Designing a minibinder against a VapC45 PIN-like domain

The surface this binder covers is a mostly hydrophobic stretch of a bacterial VapC45 PIN-like domain-containing protein. It runs from a short helix, across neighbouring loops, to the target's C-terminal strand, with charged residues at its margins. The binder is an 80-residue helical protein that lays its first two helices over this stretch. All structures and binding effects described here are computed, and none has been measured.

Target sequence: MKIVIDECLPKRMTQFFKKDSAYTVPQIGLNGSKDTELLEELDKRGIDVFVTIDGNIEYQQQFINRTFGTVVIISVSNRFNDLLHLKDKILEAVDSVSHGKIEHVF

Starting binder sequence: QSRESMIREIIKAILDIQSMYNGLNKEQRRMLRLILVYLASGVKSISDIIDMAEDLIKEVDDKEIKKGLKEVLKMLKRLQ

Modelled complex:
Amino acid sequence: MKIVIDECLPKRMTQFFKKDSAYTVPQIGLNGSKDTELLEELDKRGIDVFVTIDGNIEYQQQFINRTFGTVVIISVSNRFNDLLHLKDKILEAVDSVSHGKIEHVF
Amino acid sequence: QSRESMIREIIKAILDIQSMYNGLNKEQRRMLRLILVYLASGVKSISDIIDMAEDLIKEVDDKEIKKGLKEVLKMLKRLQ
Repeated sequence: MKIVIDECLPKRMTQFFKKDSAYTVPQIGLNGSKDTELLEELDKRGIDVFVTIDGNIEYQQQFINRTFGTVVIISVSNRFNDLLHLKDKILEAVDSVSHGKIEHVF
Repeated sequence: QSRESMIREIIKAILDIQSMYNGLNKEQRRMLRLILVYLASGVKSISDIIDMAEDLIKEVDDKEIKKGLKEVLKMLKRLQ
């Protein structure tokens, strides 16, 4: 399973996942990409799941019908310690989300 | 029904309203997102969230969205 963790989320979140399964956007060289450009590149690379945090609703609509599933974390904070309580829910959502679909975690 | 289950139901209702975002202007979308995030995180009281929902309902013209927001408001009031 190829999991990509959005730039706004802490790098330590990769520790939630099996070794070599999850990489951040910067780790795969896509930091600074515009929203649509990032998603198009993720399609081309054939990732399985994109993990991000809640943002504006127009951007979230772009996750629909992608070749990958998206997990959207609903939280006021993107700090690792503030997201740790969601670990099991995030893992469950990553395992269950279908390509082109969105699962929200909170 | 538990408090957590009620909050999850309300969040699902808000997410459904967000899918109709074309019926909302930019400020209305921002307010709806804030209601969602505050409810999910618990950083605001239910009373404050109710006030925000009431304000948003007054400003929304779309009939279907306004109806959905009124159902959200009803569910929020049950949490008080």

In the starting model, helix 1 of the binder follows the target's F106, H104 and I57, and its E4 forms a salt bridge with the target's K89. The binder's Y21, in the following loop, rests on the target's I57, E58 and Q61. Helix 2 covers the target's G55, I74, V76 and F106, while its R29 and R33 pair with the target's E58 and D54, respectively. Every change below is in the binder, and each variant is built on and compared with the best design so far, which I call the template.

1. D51S leaves predicted affinity essentially unchanged. Position 51 is in helix 3 of the binder, and neither the aspartate nor the serine keeps up any contact with the target. Removing a negative charge here appears to matter little, so the starting design remains the template.

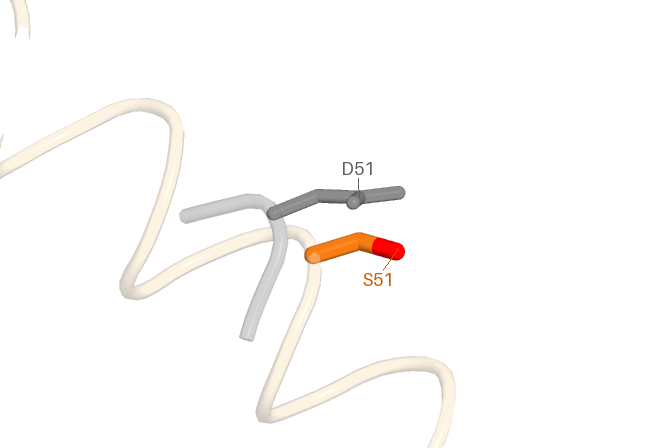
Close-up of D51S, with the old side chain gray and the new one orange; target residues, blue in these close-ups, are too distant to be drawn here. These views use one predicted model apiece and draw its polar contacts as dashes; some don't hold up in repeat predictions, and the text doesn't count them.

2. With K12Y/A40P/V43K, predicted affinity is much higher. In helix 1, K12 had no lasting contact, whereas the tyrosine lies against the target's F106, a natural partner for an aromatic ring. At the end of helix 2, proline keeps the alanine's contact with the target's F106 but gives up the one with I74. In the loop beyond, the lysine lets go of the target's V76, which the valine had touched. Better enclosure of the target's phenylalanine is a plausible explanation, but the three changes arrive together and none can take sole credit. This variant becomes the template.

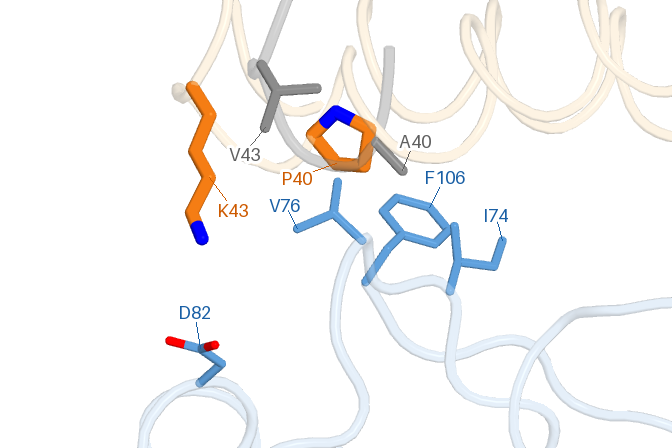
A40P and V43K, shown with the target's I74, V76, D82 and F106.

3. D16E/P40A/K43V lowers predicted affinity. Position 16, in helix 1, stays clear of the target with either acid. The other two changes are reversions, restoring the contacts of A40 with the target's I74 and of V43 with its V76. Meanwhile, in helix 2, V37 loses the target's I74 and Y38 loses its V76. Since the binder still has Y12, this suggests that P40, K43 or both contribute, perhaps by seating helix 2, although an effect of D16E cannot be excluded. The template is kept.

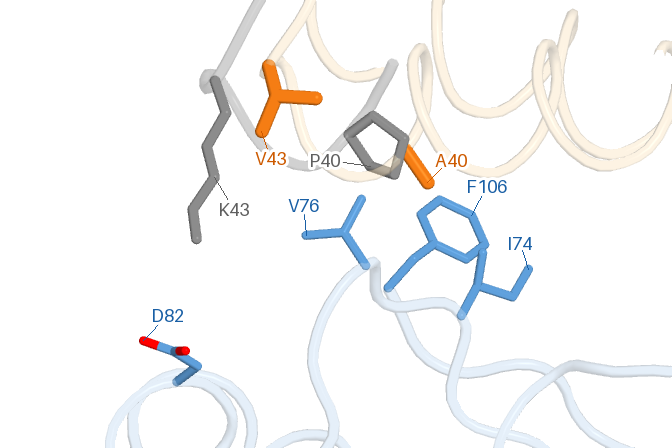
P40A and K43V beside the target's I74, V76, D82 and F106.

4. For R8N/Y12A/Y21L, predicted affinity decreases sharply, and the binder can no longer be placed reliably on the target. In the template, R8 and Y12 of helix 1 both lean on the target's F106, and Y21 covers its I57 and E58. Each replacement is smaller, so the variant probably removes packing surface from two separate regions at once. Without a dependable model, I cannot say which loss matters most.

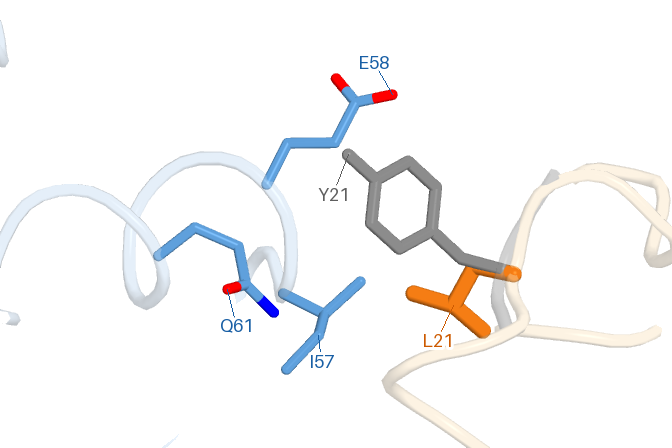
Y21L laid onto the template's pose, with the target's I57, E58 and Q61.

5. I11R/Y21H/R29K/V37F gives a far lower predicted affinity, with no trustworthy model of the complex. The template's contacts suggest several possible causes. Arginine brings a charge to where I11 met the target's F106, and phenylalanine adds bulk where V37 fitted against the target's I74, S75 and V76. Histidine shrinks the ring at position 21, while lysine keeps the charge but shortens the reach of the side chain that paired with the target's E58.

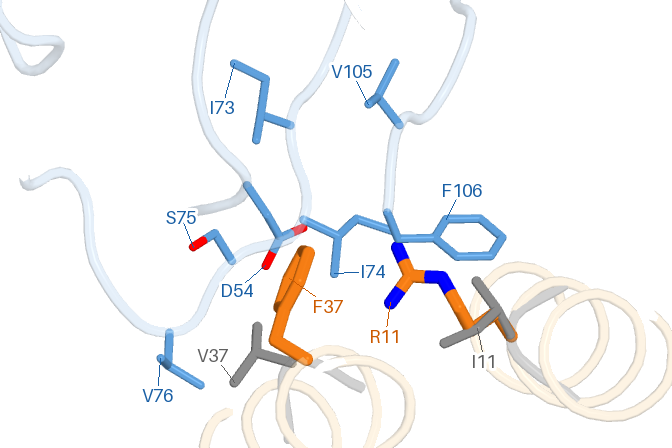
V37F and I11R superimposed on the template's pose, among the target's D54, I73, I74, S75, V76, V105 and F106.

6. Predicted affinity increases with I11M/R33E/D51S/L69I. In helix 1, the isoleucine reached only the target's F106, whereas the longer, flexible methionine also reaches I74. In helix 2, R33 gives up its salt bridge and backbone hydrogen bond to the target's D54, and the glutamate simply rests against the target's G55. The binder's V37 also loses touch with the target's S75. Positions 51 and 69, in helices 3 and 4, are off the interface, and D51S was neutral alone. Methionine spanning two hydrophobic residues is an attractive explanation, though it is not isolated here. What does follow is that the salt bridge to the target's D54 is dispensable in this combination. All four changes go into the template.

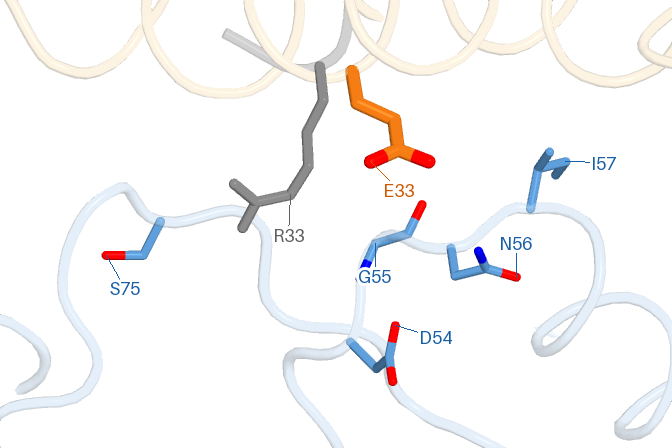
R33E near the target's D54, G55, N56, I57 and S75.

7. R8F/M11V/Y21M/Y38M brings a large decrease in predicted affinity and leaves the binding pose uncertain. All four positions were at the interface: R8 against the target's F106, M11 across its I74 and F106, Y21 over its I57, E58 and Q61, and Y38 on its V76. Every replacement is hydrophobic, so nonpolar character alone is apparently not enough. The shorter reach at position 11 and the loss of two tyrosine rings are both reasonable suspects.

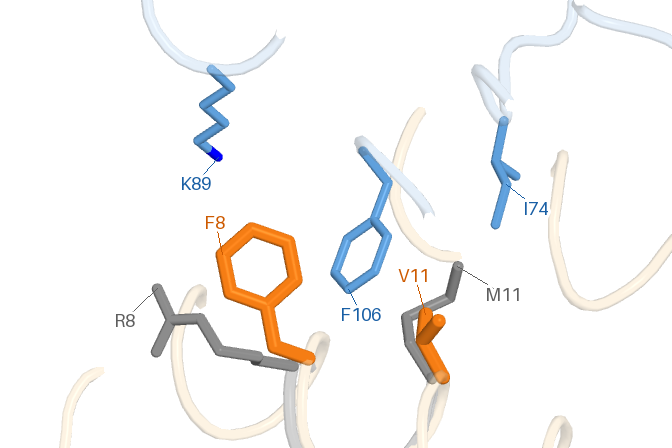
R8F and M11V placed on the template's pose, with the target's I74, K89 and F106.

8. Y21H on its own makes predicted affinity much lower, and no convincing pose emerges. The tyrosine extends from the binder's loop over the target's I57, E58 and Q61, offering a broad ring to the isoleucine and to the aliphatic parts of the two polar side chains. Histidine is aromatic too, but smaller and more polar, and presumably cannot cover the same patch. A change here could therefore have been enough to account for the results of variants 4, 5 and 7.

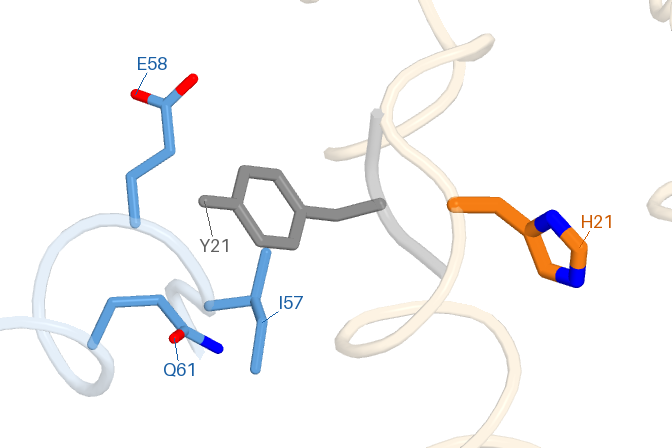
Y21H with the target's I57, E58 and Q61.

9. Under Y12H/L15I/Q18E/E33A, predicted affinity is far lower. Histidine at position 12 fails to hold the tyrosine's contact with the target's F106, and alanine at 33 no longer reaches its G55. Along helix 1, I15 still meets the target's H104 and E18 still meets its I57, although that now puts a charge beside a hydrophobic side chain. The result fits a need for a large ring at position 12, but any of the four changes could contribute.

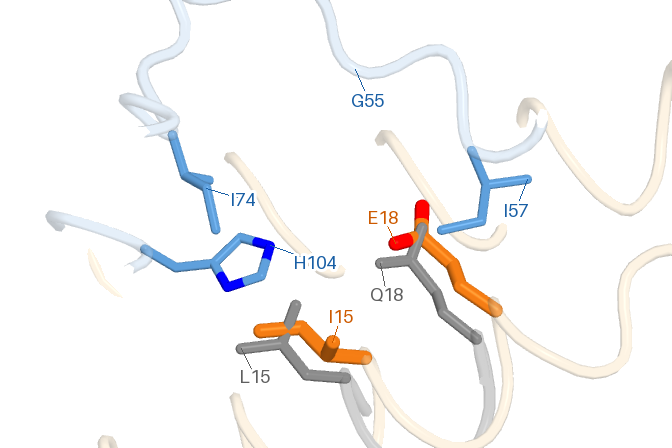
Q18E and L15I alongside the target's G55, I57, I74 and H104.

10. The single change P40N decreases predicted affinity greatly, and the model cannot settle on a docking position. The proline sits at the end of helix 2, against the target's F106. The starting design docked with alanine here, so the ring is not required for a pose. More likely the site wants a compact, nonpolar residue, and the amide of asparagine would be partly buried without good hydrogen-bonding partners. Proline may additionally help shape the end of the helix.

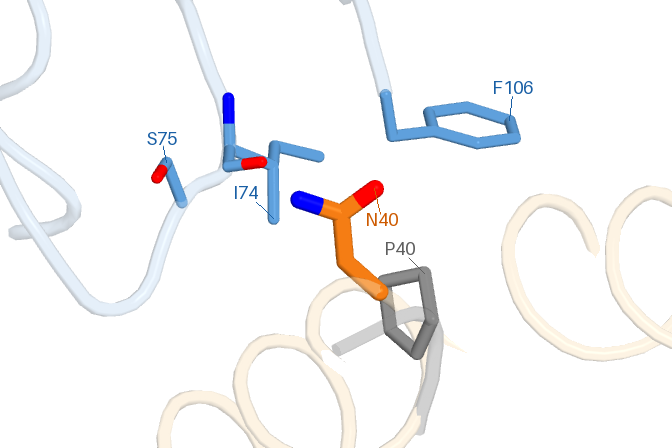
P40N overlaid on the template's pose, next to the target's I74, S75 and F106.

11. E4M/Y38I/K43R has a much lower predicted affinity. Methionine near the start of helix 1 cannot form the salt bridge that E4 made with the target's K89, and it finds no other partner. Isoleucine at 38 only grazes the target's V76, where the tyrosine lay against it. In the current template K43 does reach the target's V76, and arginine does the same. The lost ion pair and the thinner packing are thus the likelier causes, though their shares are unknown.

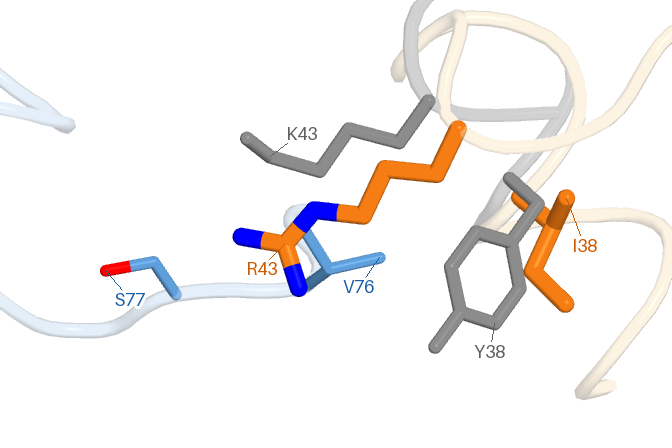
K43R and Y38I by the target's V76 and S77.

12. Predicted affinity decreases steeply for R8T/L15F/Q18H. These three helix 1 positions keep their partners, the target's F106, H104 and I57, respectively. The differences appear elsewhere: the binder's Y21 comes away from the target's I57, E58 and Q61, while its E33 gains a contact with the target's N56 and a hydrogen bond to the backbone of I57. The new rings at 15 and 18 may prop this end of the helix off the surface. The new contacts evidently do not make up for what is lost.

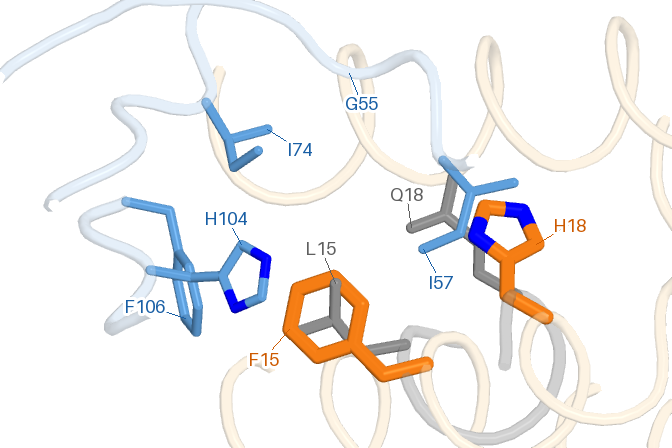
Q18H and L15F with the target's G55, I57, I74, H104 and F106.

13. With Y12I/L36T/V37E, predicted affinity is again much lower, and the complex is too uncertain to read contacts from. In the template, L36 and V37 of helix 2 both touch the target's I74, and V37 also touches its V76. Threonine and glutamate would present a hydroxyl and a charge to this hydrophobic patch, which is probably costly. Y12I also removes the ring that lay against the target's F106.

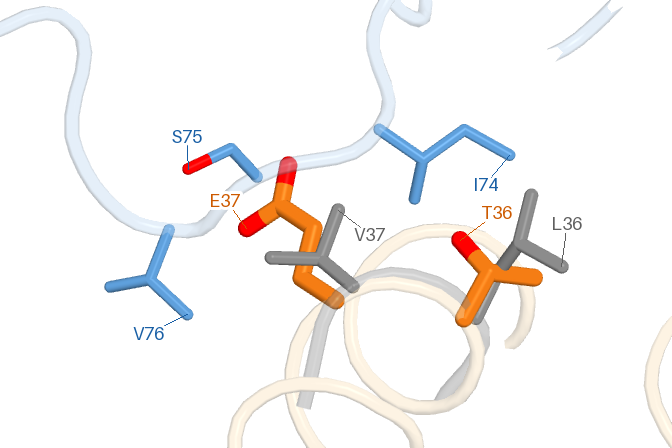
V37E and L36T set onto the template's pose, facing the target's I74, S75 and V76.

14. Y21I/V37L/S41R decreases predicted affinity by a wide margin and yields no reliable placement. Isoleucine replaces the tyrosine that covered the target's I57, E58 and Q61, which may be explanation enough. In helix 2, V37 lay against the target's I74 and V76, and S41 against its V76. Leucine and arginine could crowd that region, but this variant cannot establish it.

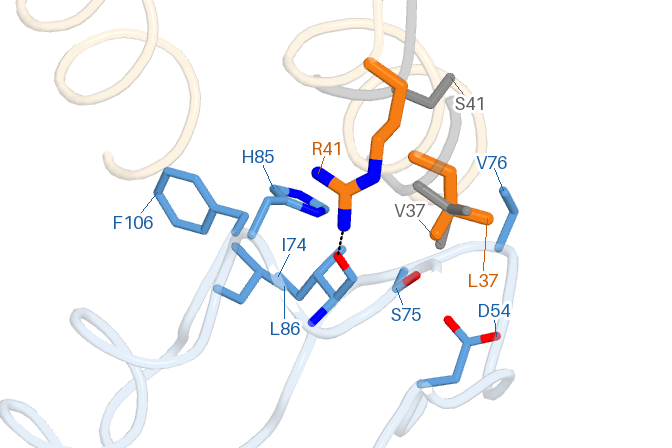
V37L and S41R amid the target's D54, I74, S75, V76, H85, L86 and F106.

15. I14L raises predicted affinity. Neither side chain at this helix 1 position has a persistent contact with the target. In helix 2, V37 regains the target's S75 while L36 loses its I74, an exchange that does not obviously explain the gain. Leucine favors a helix more than the β-branched isoleucine does, and it may subtly adjust the binder's internal packing, so I infer an indirect effect. The variant becomes the template.

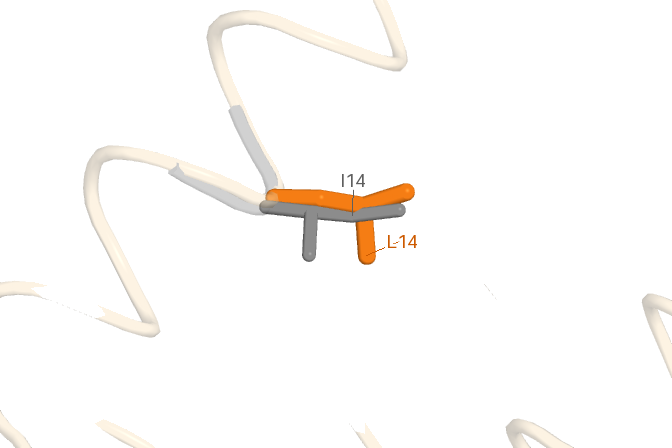
Close-up of I14L, with no target residue near enough to be drawn.

16. For M11I/Q18M/L24K, predicted affinity is far lower. Back at position 11, isoleucine touches the target's F106 but misses the I74 that methionine reached. M18 keeps the glutamine's contact with the target's I57, and loop position 24 stays off the interface. The binder also shifts on the surface, with Y12 leaving the target's F106 and Y21 leaving its I57 and E58. This is consistent with M11 helping to position helix 1, although either of the other changes could have caused the movement.

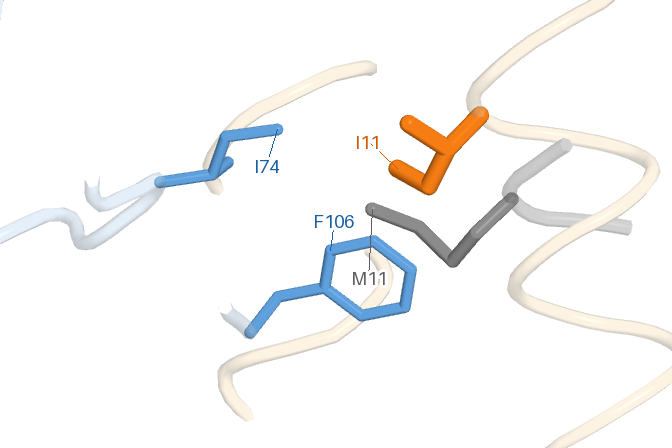
M11I with the target's I74 and F106.

17. L15K/E33Q/V37I causes a large decrease in predicted affinity, and the binder's position becomes poorly defined. Lysine puts a charge where L15 lay against the target's H104. The helix 2 changes look milder: glutamine neutralizes the side chain beside the target's G55, and isoleucine adds one carbon against its I74, S75 and V76. I suspect the lysine most, but a snug fit at position 37 could also matter.

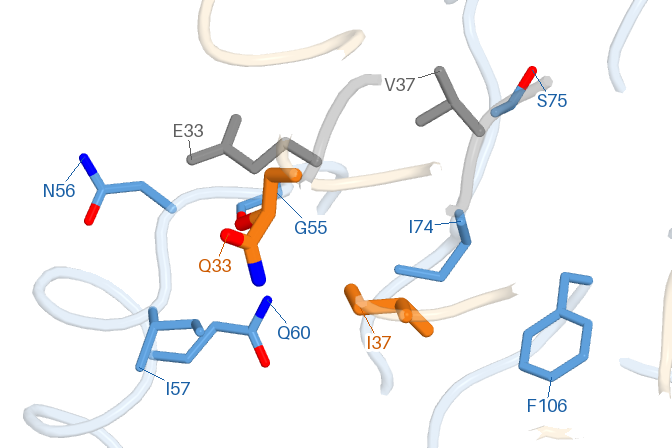
E33Q and V37I near the target's G55, N56, I57, Q60, I74, S75 and F106.

18. With Y21K alone, predicted affinity is much lower. A lysine could in principle pair with the target's E58, but in the model it merely brushes I57, and the tyrosine's contacts with E58 and Q61 are gone. Together with Y21H, this suggests that the patch wants a broad ring, for which a complementary charge is no substitute.

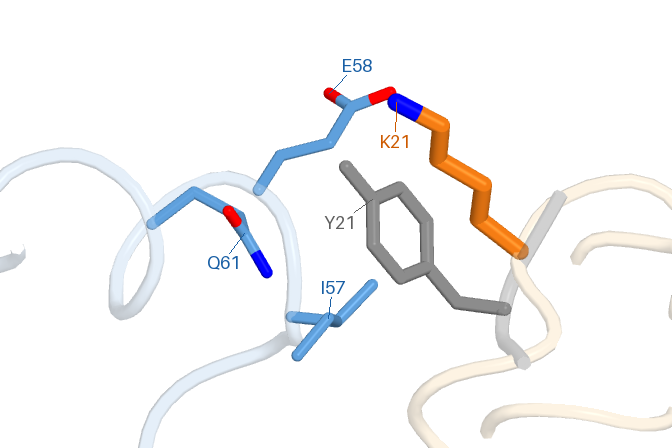
Y21K beside the target's I57, E58 and Q61.

19. M11V/Y21H/P40A/I65V decreases predicted affinity greatly. Valine at 11 keeps the target's F106 but loses its I74, which alanine at 40 now touches along with F106. Histidine at 21 does not stay on the target, and position 65 in helix 4 is away from the interface throughout. The binder's Y12 moves from the target's F106 to its H104, where it forms a hydrogen bond, and Q18 gains one to the backbone of the target's G55. These bonds do not offset the losses, and Y21H was already very costly by itself.

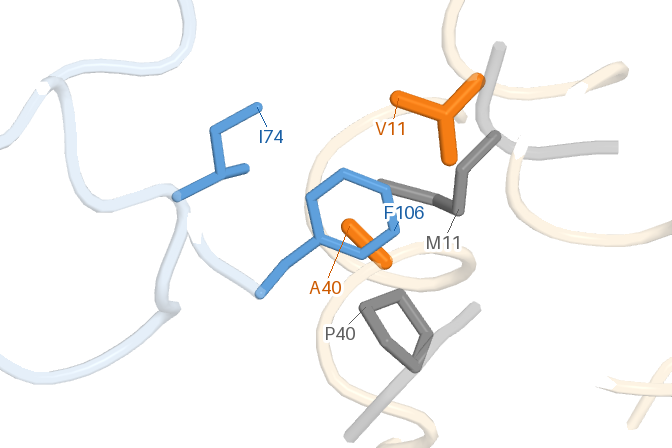
M11V and P40A against the target's I74 and F106.

The best design overall is variant 15, which carries I11M/K12Y/I14L/R33E/A40P/V43K/D51S/L69I. Its predicted affinity is far higher than that of the starting design, and its interface is modelled with confidence.

Final binder sequence: QSRESMIREIMYALLDIQSMYNGLNKEQRRMLELILVYLPSGKKSISDIISMAEDLIKEVDDKEIKKGIKEVLKMLKRLQ

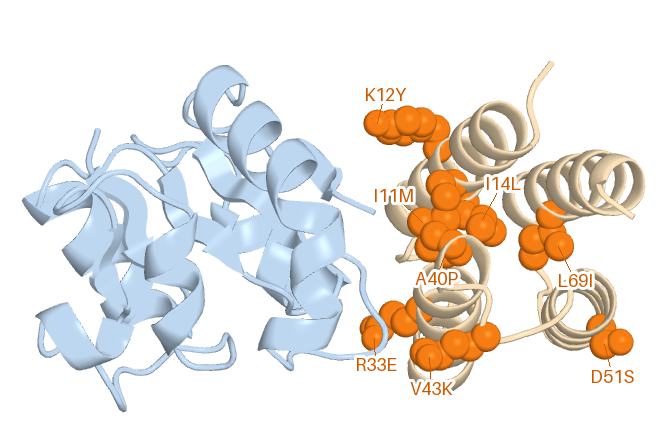
The whole final complex, with the target pale blue, the binder pale orange and the side chains that differ from the start as orange spheres.

The predictions favor a binder that covers two regions of this target at once. One is the helical patch of I57, E58 and Q61, where the binder's Y21 is preferred over every replacement tried, with Q18 and R29 alongside. The other centers on the target's F106, enclosed by the binder's R8, M11, Y12 and P40. Here the favored combination is a long, flexible hydrophobic side chain at 11 that also reaches the target's I74, a large aromatic ring at 12 and a compact nonpolar residue at 40. The evidence is most direct for positions 21 and 40, which were changed singly.

Around these regions, the best models keep the binder's L15 against the target's H104, the small hydrophobic V37 on its I74 to V76 stretch, Y38 and K43 over its V76, and the acidic E4 paired with its K89. Support for these comes from combined changes and is less certain. Leucine is favored at position 14, apparently indirectly, and a salt bridge to the target's D54 seems optional. The predictions argue against giving up the tyrosine rings, putting polar or charged groups on the hydrophobic patch, and accepting new hydrogen bonds at the expense of packing around the target's I57 and F106.